# Shaping a minibinder against MsrA

The target is the bacterial peptide methionine sulfoxide reductase MsrA.

Target sequence: MKNNVIYLAGGCFWGVQAFFDFQKGIIKTTVGYAQGDVNNPSYEEVCTGKTNHTETLKIEFDQSKISLKEILDLYFSIIDPFLLNQQGNDKGTQYRTGIYSVNNSDYILVKNYLKNFQEQASKTVVVENEMLKNFFNAEEYHQKYLDKNPNGYCHIDLSVYKK

Starting binder: DEMEKLADEINKLKKHYEGEDKKKLKEKLKKLIGKNGKVKDTEQSLKDIKEFIKFLQELKKDADVEVNNLIGIAIYYLGIIDEEVKEKLQ

A model of the two together, with the target as the first chain:
Amino acid sequence: MKNNVIYLAGGCFWGVQAFFDFQKGIIKTTVGYAQGDVNNPSYEEVCTGKTNHTETLKIEFDQSKISLKEILDLYFSIIDPFLLNQQGNDKGTQYRTGIYSVNNSDYILVKNYLKNFQEQASKTVVVENEMLKNFFNAEEYHQKYLDKNPNGYCHIDLSVYKK
Amino acid sequence: DEMEKLADEINKLKKHYEGEDKKKLKEKLKKLIGKNGKVKDTEQSLKDIKEFIKFLQELKKDADVEVNNLIGIAIYYLGIIDEEVKEKLQ
């Protein structure tokens, strides 16, 4: 088994985690805070918008079962790539969309993916493509929230995407 | 104390609302506060927390970023209190 990792910001990480946990080839997911200016922020600090963190899903996946391109196809099926600093009713810079790679080859793959997506779109794609700067685990309360709270808030209609 | 944090957050939120929504914020907070300033460890508190979160989620739909962020923090504290009450009722 060869593991790879990618970091996806797509709005409230409760829904993003629930969505990806249903997908084949996903080994483990962890919700947290990425790309910010301070280490080990609390949820409250991130919510100020002053730390510049995103709500982000760390995805560990088996490359023999799911490709990065397939993960990006899934990601784009659940986000609105044209909304700046918002997904659903969740507003703020912490809810911005982004793809954060840990190696240059994945960064280039994402760059080409976004270029092709933008060429077919009539609006500006606002999804960030960056190398991962940092990632800090969110509080245990947030981990697997929708598994623990099946009727909880989710900005994604999971019933449309069930396998 | 998560009740104190929740109360502070709701007091900030109230400044952004008038009329019925402001009254509901006050009433929903008051229903949770026990005689010692802490949440009542009852099944009714779990129901009240659920309804409070639902009401806050409805407010988010029309909220700007500042209010959206205050609501998010309030929901977080309510969630922590919910877990504490559930644990004590075991």
């Amino acid at each position: 088994m060869k593991n790879n990792v990618i970091y996806l910001a797509g709005g409230c990480f409760w829904g993003v985690q629930a969505f990806f946990d249903f997908q084949k080839g996903i080994i483990k997911t962890t919700v947290g805070y990425a790309q910010g200016d301070v280490n080990n922020p609390s949820y409250e600090e991130v919510c100020t918008g002053k730390t510049n963190h995103t709500e982000t899903l760390k995805i560990e996946f088996d490359q023999s079962k799911i490709s990065l391109k397939e993960i990006l196809d899934l990601y784009f099926s659940i986000i609105d790539p044209f909304l700046l600093n918002q997904q659903g009713n969740d507003k703020g810079t912490q809810y911005r969309t982004g793809i954060y790679s840990v190696n240059n080859s994945d960064y280039i793959l994402v760059k080409n993916y976004l270029k092709n997506f933008q060429e077919q779109a009539s609006k500006t794609v606002v999804v960030e493509n960056e190398m991962l700067k940092n990632f800090f685990n969110a509080e245990e309360y947030h981990q697997k929230y929708l598994d623990k709270n099946p009727n909880g808030y989710c900005h994604i209609d999971l019933s449309v995407y069930k396998k | 104390d998560e009740m104190e944090k929740l109360a502070d957050e709701i007091n900030k939120l109230k400044k952004h609302y008038e009329g019925e929504d402001k009254k509901k914020l006050k009433e929903k907070l008051k229903k949770l506060i026990g005689k010692n300033g802490k949440v009542k460890d009852t099944e009714q508190s779990l129901k009240d927390i659920k309804e409070f979160i639902k009401f806050l989620q409805e407010l988010k739909k029309d909220a700007d970023v500042e209010v959206n962020n205050l609501i998010g923090i309030a929901i977080y504290y309510l969630g922590i209190i919910d877990e504490e009450v559930k644990e004590k009722l075991q």

Every structure and outcome here reflects a computed view of the interface, and none comes from an experiment.

## Along the binder's fourth helix

The first variant changes the binder's N to H at position 69, in helix 4. N69 rests against target C47 and hydrogen bonds to both its backbone and target Q94. The result is a far poorer predicted binder, with no reliable placement on the target. A rigid ring probably fits badly where the smaller amide sat, and the starting design stays.

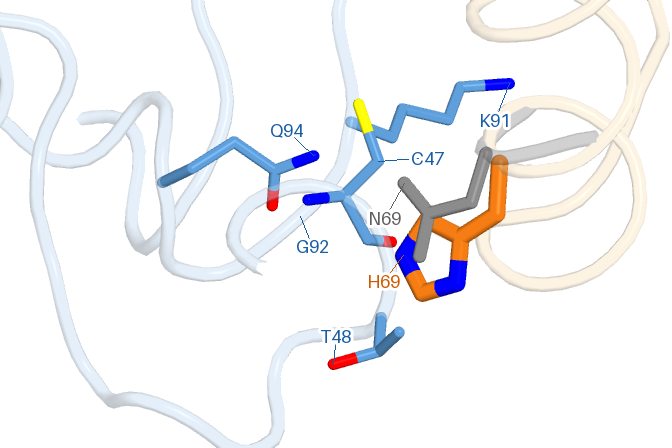
N to H at position 69, overlaid on the earlier pose, with the old side chain gray, the new one orange and target residues, including C47 and Q94, blue. The close-ups each come from a single predicted structure, whose polar contacts are dashed; the text counts only contacts that most of the models share.

The next variant pairs N to G at position 69 with I to L at position 80, where the isoleucine lies against target Y141. This is a better predicted binder, and both substitutions carry forward. G69 only grazes target C47, while L80 keeps the Y141 contact. The hydrogen bonds of N69 therefore look dispensable, though the gain could come from extra room, a better leucine fit or both.

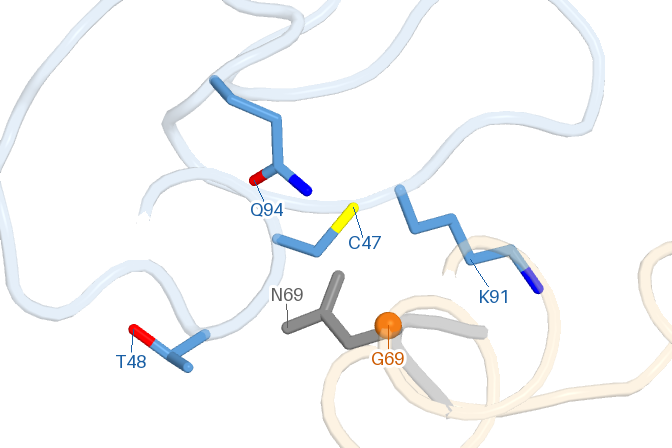
N to G at position 69, beside target C47, T48, K91 and Q94.

K to W at position 60, in helix 3, comes with Y to L at position 76. K60 forms a salt bridge with target D90, and Y76 nestles among target Y43, E44, Y141 and H142. Compared with the best design so far, this is a much poorer predicted binder, and its docking is uncertain. Losing either the charge pair or the broad aromatic contact could be responsible.

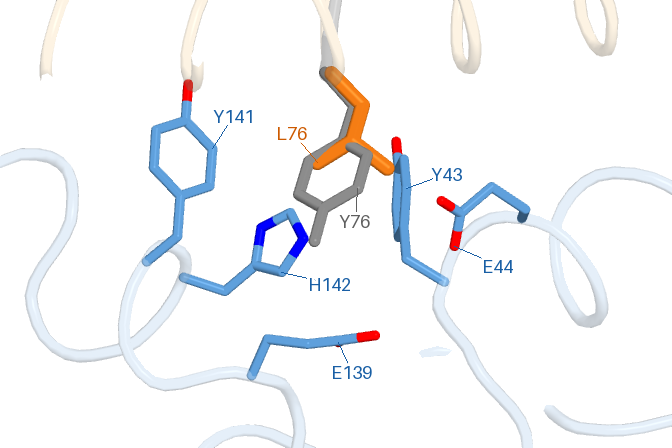
Y to L at position 76, overlaid on the earlier pose among target Y43, E44, Y141 and H142.

G to Q at position 79 adds a side chain where the binder only brushes target Y141. A far poorer predicted binder results, without a dependable pose. The helix may pass too close to the target here to accommodate glutamine.

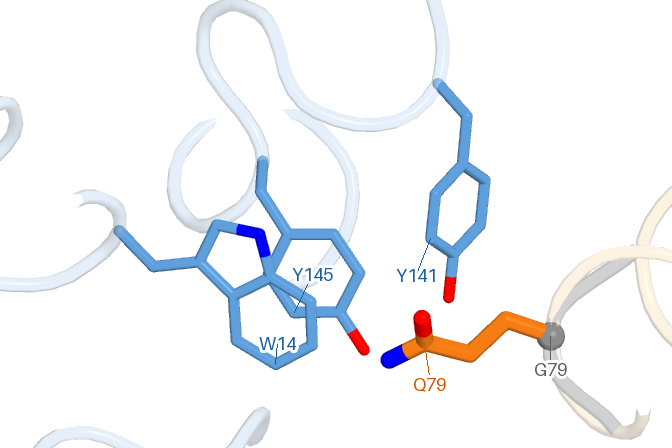
G to Q at position 79, overlaid on the earlier pose near target W14, Y141 and Y145.

Near the end of helix 4, E to K at position 87 reverses the charge of a residue with no lasting target contact. The variant is a much poorer predicted binder and cannot be placed with confidence. The contacts do not explain why.

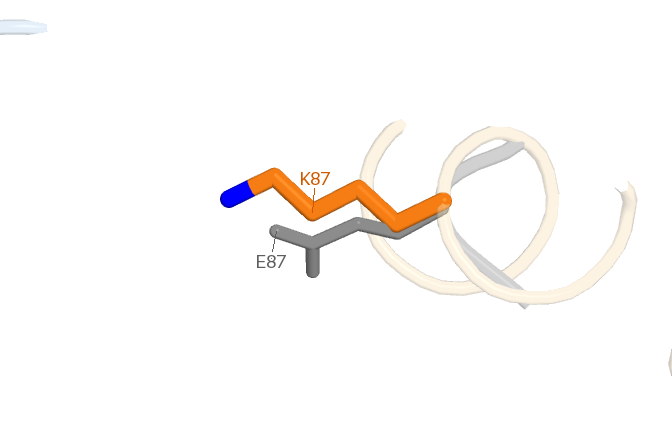
E to K at position 87, overlaid on the earlier pose, with no target residue close enough to draw.

One turn back, E to K at position 83 replaces a glutamate that leans on target Y141. This too gives a far poorer predicted binder with no settled pose. Together with the result at 87, it suggests that a shift toward positive charge is unwelcome at this end of the helix, although neither glutamate has a salt bridge with the target to lose.

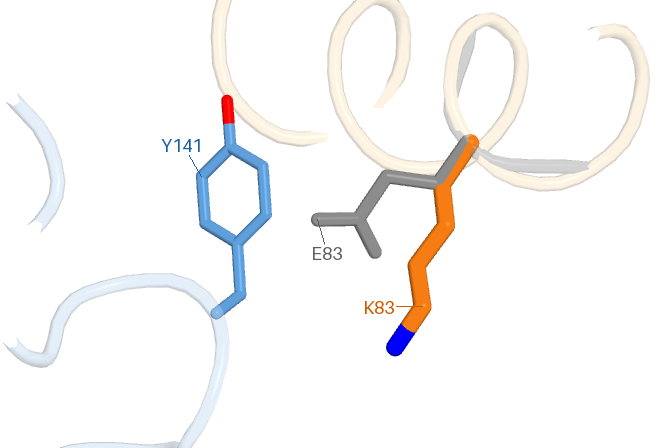
E to K at position 83, overlaid on the earlier pose beside target Y141.

V to A at position 67 trims a residue early in helix 4 that makes no consistent contact with the target. The variant is a better predicted binder and becomes the best design so far. A67 also stays clear of the target, so any explanation is indirect: alanine favors helices more than valine does and may steady the binder's fold.

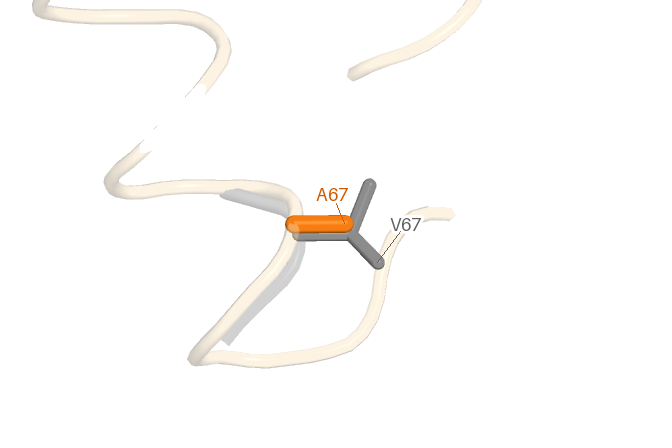
V to A at position 67, with no target residue close enough to draw.

## The tyrosines facing target E44

Y to A at position 76 removes the ring that touches target Y43, E44, Y141 and H142. That leaves a far poorer predicted binder. A76 contacts target W14 and Y43, and its neighbors rearrange: binder I75 meets target W14 and Y153, and binder K60 also reaches Y153. Meanwhile, binder Y77 and E83 lose their packing on target E44 and Y141, respectively. The ring seems to seat the helix in a way these new contacts cannot replace.

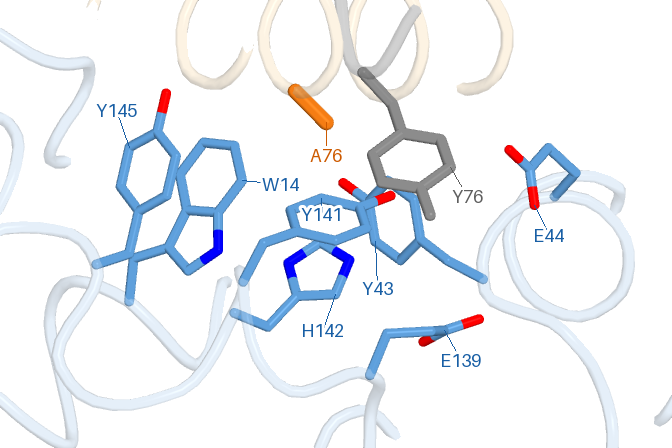
Y to A at position 76, with target residues including W14, Y43, E44, Y141 and H142.

Next door, Y to F at position 77 deletes only the hydroxyl of a tyrosine that lies against target E44 and hydrogen bonds to it. The outcome is a much poorer predicted binder. F77 hardly reaches E44, which suggests that the hydrogen bond also holds the ring in contact.

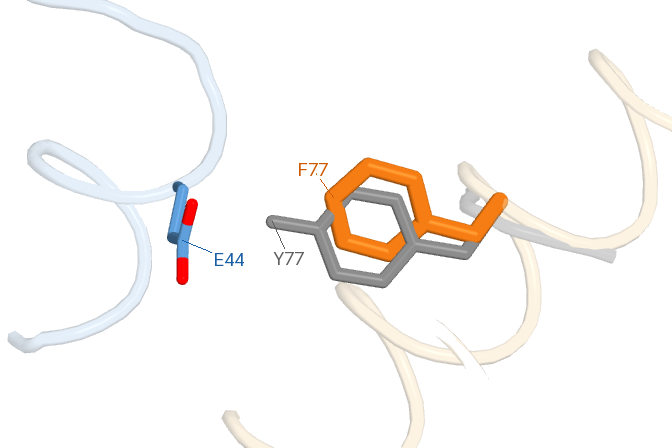
Y to F at position 77, beside target E44.

## Around target C47 and the K91 loop

G to Y at position 69 puts a large ring where glycine just skims target C47. This variant is a far poorer predicted binder, with no trustworthy pose. As with histidine, crowding is the likely cause.

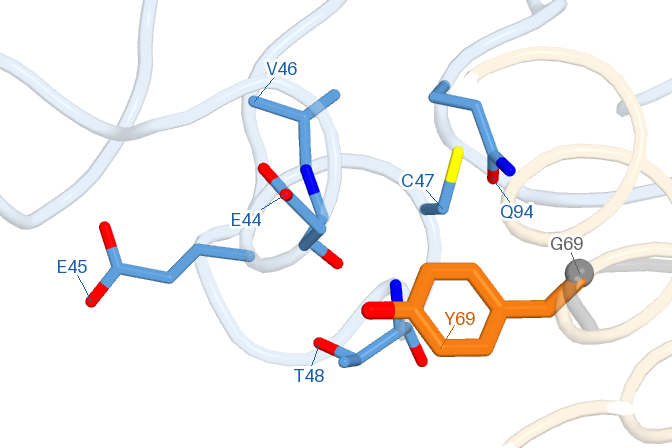
G to Y at position 69, overlaid on the earlier pose near target E44 through T48 and Q94.

G to T at position 69 brings a smaller, polar side chain to the same light contact with target C47. It also makes a much poorer predicted binder whose placement is unresolved. Size alone cannot be the rule, because the original asparagine is accommodated. Threonine branches right beside the backbone, and this spot may admit neither that shape nor a ring.

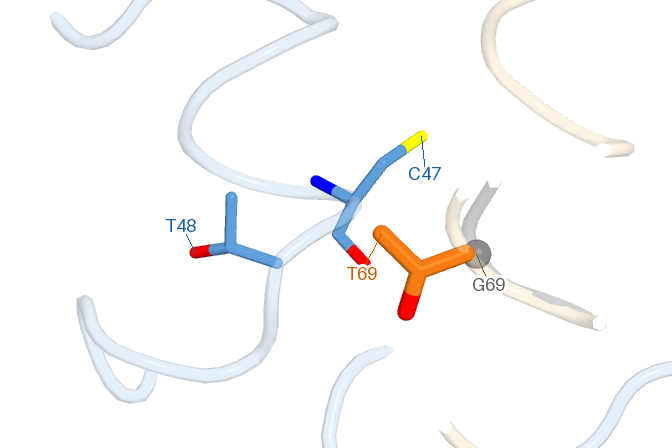
G to T at position 69, overlaid on the earlier pose beside target C47 and T48.

In the loop between helices 3 and 4, A to M at position 63 alters a residue that makes a backbone hydrogen bond to target K91. The variant proves a far poorer predicted binder and finds no convincing pose. Methionine has the same backbone groups, so its longer side chain may crowd the target or reshape the binder's loop.

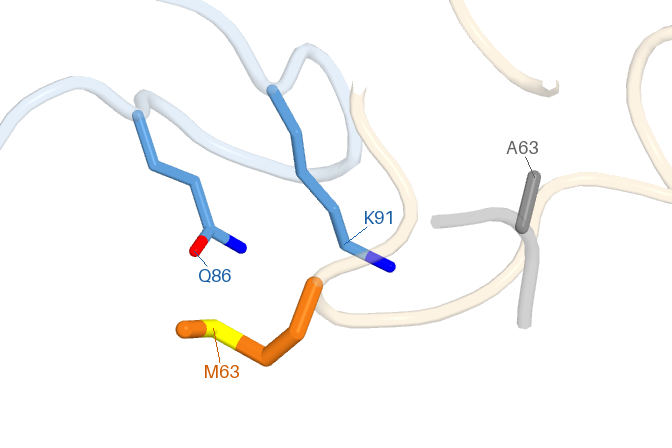
A to M at position 63, overlaid on the earlier pose near target Q86 and K91.

G to D at position 72 introduces a charge in helix 4, where glycine makes only glancing contact with target Y43. This yields a better predicted binder, and the substitution is kept. D72 hydrogen bonds to target Y95, while binder K60 gains packing against target N89 and D90 and a backbone hydrogen bond to target K91. These gains apparently outweigh having D72 near the similarly negative D90, and the positive K60 may soften that repulsion.

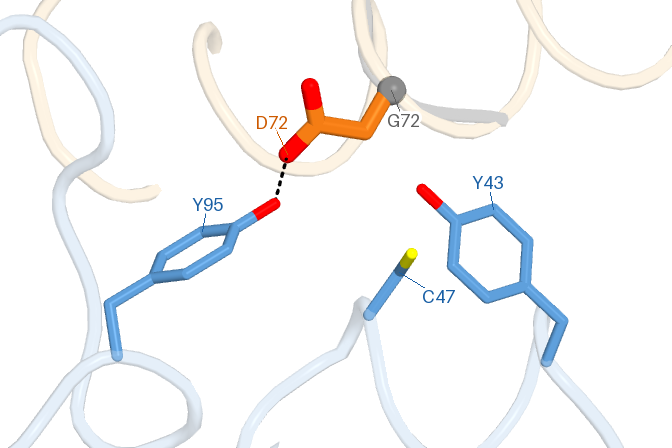
G to D at position 72, among target Y43, C47 and Y95.

N to E at position 68 replaces an amide that hydrogen bonds to the backbones of target N89 and K91 and also rests on K91. A much poorer predicted binder follows, with no clear docking arrangement. Glutamate is longer and cannot donate hydrogen bonds as the amide can, and it probably brings more negative charge toward target D90.

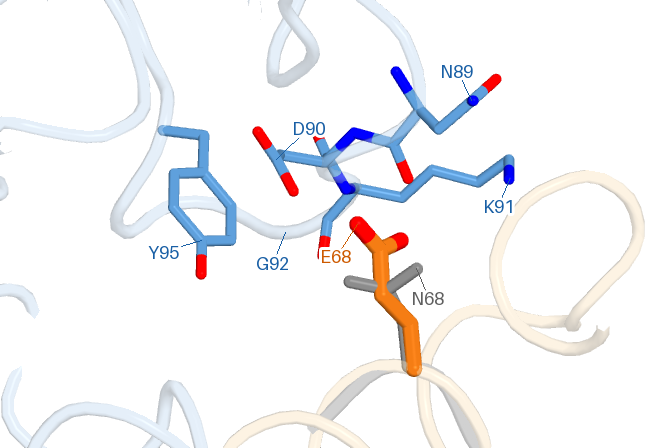
N to E at position 68, overlaid on the earlier pose near target N89 through G92 and Y95.

## Across helices 3 and 4

Q to K at position 57 is combined with Y to A at position 76. Q57, in helix 3, touches target Y153, while Y76 still sits among target Y43, E44, Y141 and H142. The pair makes a far poorer predicted binder. The binder shifts, neither new residue holds a target contact, and binder Y77 and E83 lose their packing. Since A76 alone was already damaging, it could account for the decline, leaving the effect of K57 unknown.

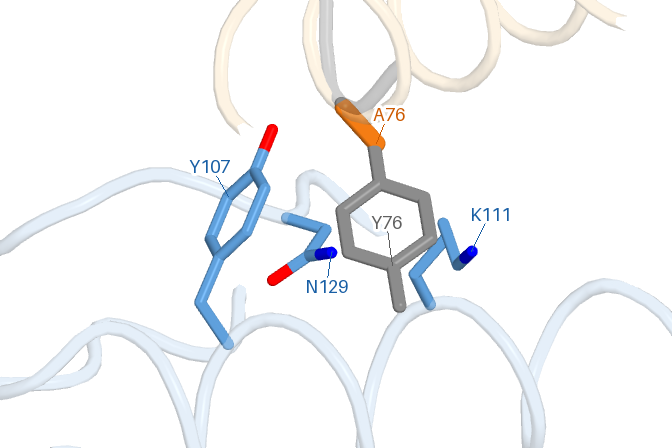
Y to A at position 76, with the old binder overlaid on the new pose near target Y107, K111 and N129.

Another variant joins Y to T at position 76 with G to W at position 79, changing both that tyrosine and the glycine that brushes target Y141. It is a much poorer predicted binder. T76 hydrogen bonds to target Y43 and touches Y43 and Y141, and W79 hydrogen bonds to target Y145 and lies against Y145 and G152. Binder K61 trades packing on target N89 for a backbone hydrogen bond to K91, binder Q57 leaves target Y153, and binder N68 loses its bond to N89. The new contacts seem to come at the cost of the wider fit, and neither substitution can be blamed alone.

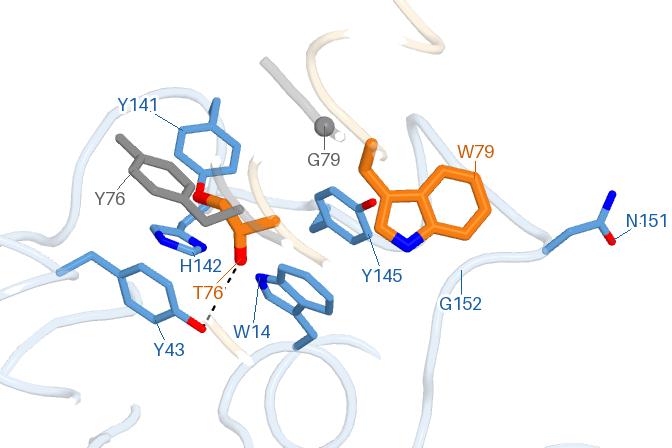
Y to T at position 76 and G to W at position 79, with target residues including Y43, Y141, Y145 and G152.

V to E at position 65 accompanies Y to R at position 77. V65 lightly touches target K91 and G92, and Y77 holds target E44 through packing and a hydrogen bond. The result is a far poorer predicted binder that cannot be reliably positioned. Both new charges look complementary to the nearby target residues, but charge pairing may not replace the tyrosine's fit, and E65 could be harmful in itself.

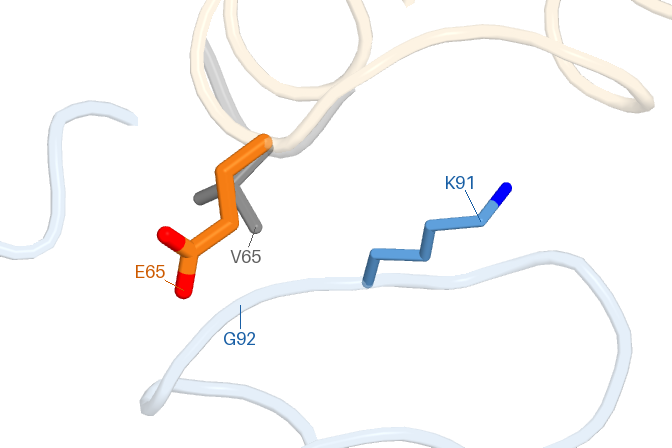
V to E at position 65, overlaid on the earlier pose beside target K91 and G92.

## The whole interface

The best design overall carries V to A at position 67, N to G at position 69, G to D at position 72 and I to L at position 80. It is a far better predicted binder than the start, with a confidently modelled interface.

Final binder: DEMEKLADEINKLKKHYEGEDKKKLKEKLKKLIGKNGKVKDTEQSLKDIKEFIKFLQELKKDADVEANGLIDIAIYYLGLIDEEVKEKLQ

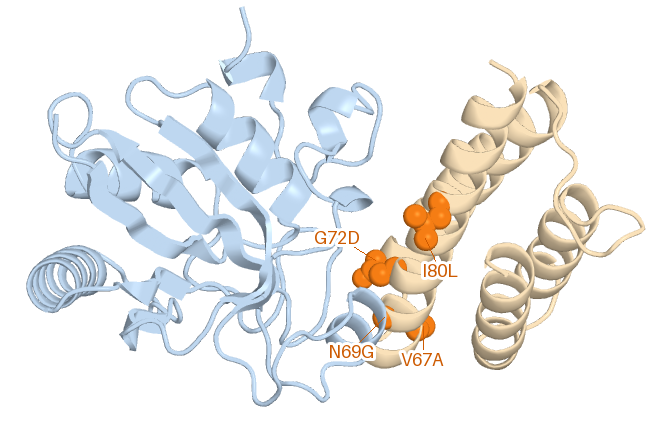
The final complex, with the target pale blue, the binder pale orange and the side chains that differ from the start as orange spheres.

The predictions favor a binder that holds two patches. On the target's helical patch, binder Y76 supplies a large ring among Y43, E44, Y141 and H142, and binder Y77 offers a hydroxyl to E44. Binder I73 packs against target E44 and C47, and binder L80 and E83 against target Y141. On the target's loop from N89 to Y95, the favored binder residues are a positive K60 for D90, a small A63, an amide at 68 for the target backbone, and an aspartate at 72 for Y95.

Around these anchors, the predictions favor glycine at binder positions 69 and 79 and alanine at 67. They disfavor rings or threonine at 69, shrinking Y76, removing the hydroxyl of Y77, methionine at 63, glutamate at 68, and lysine at 83 or 87.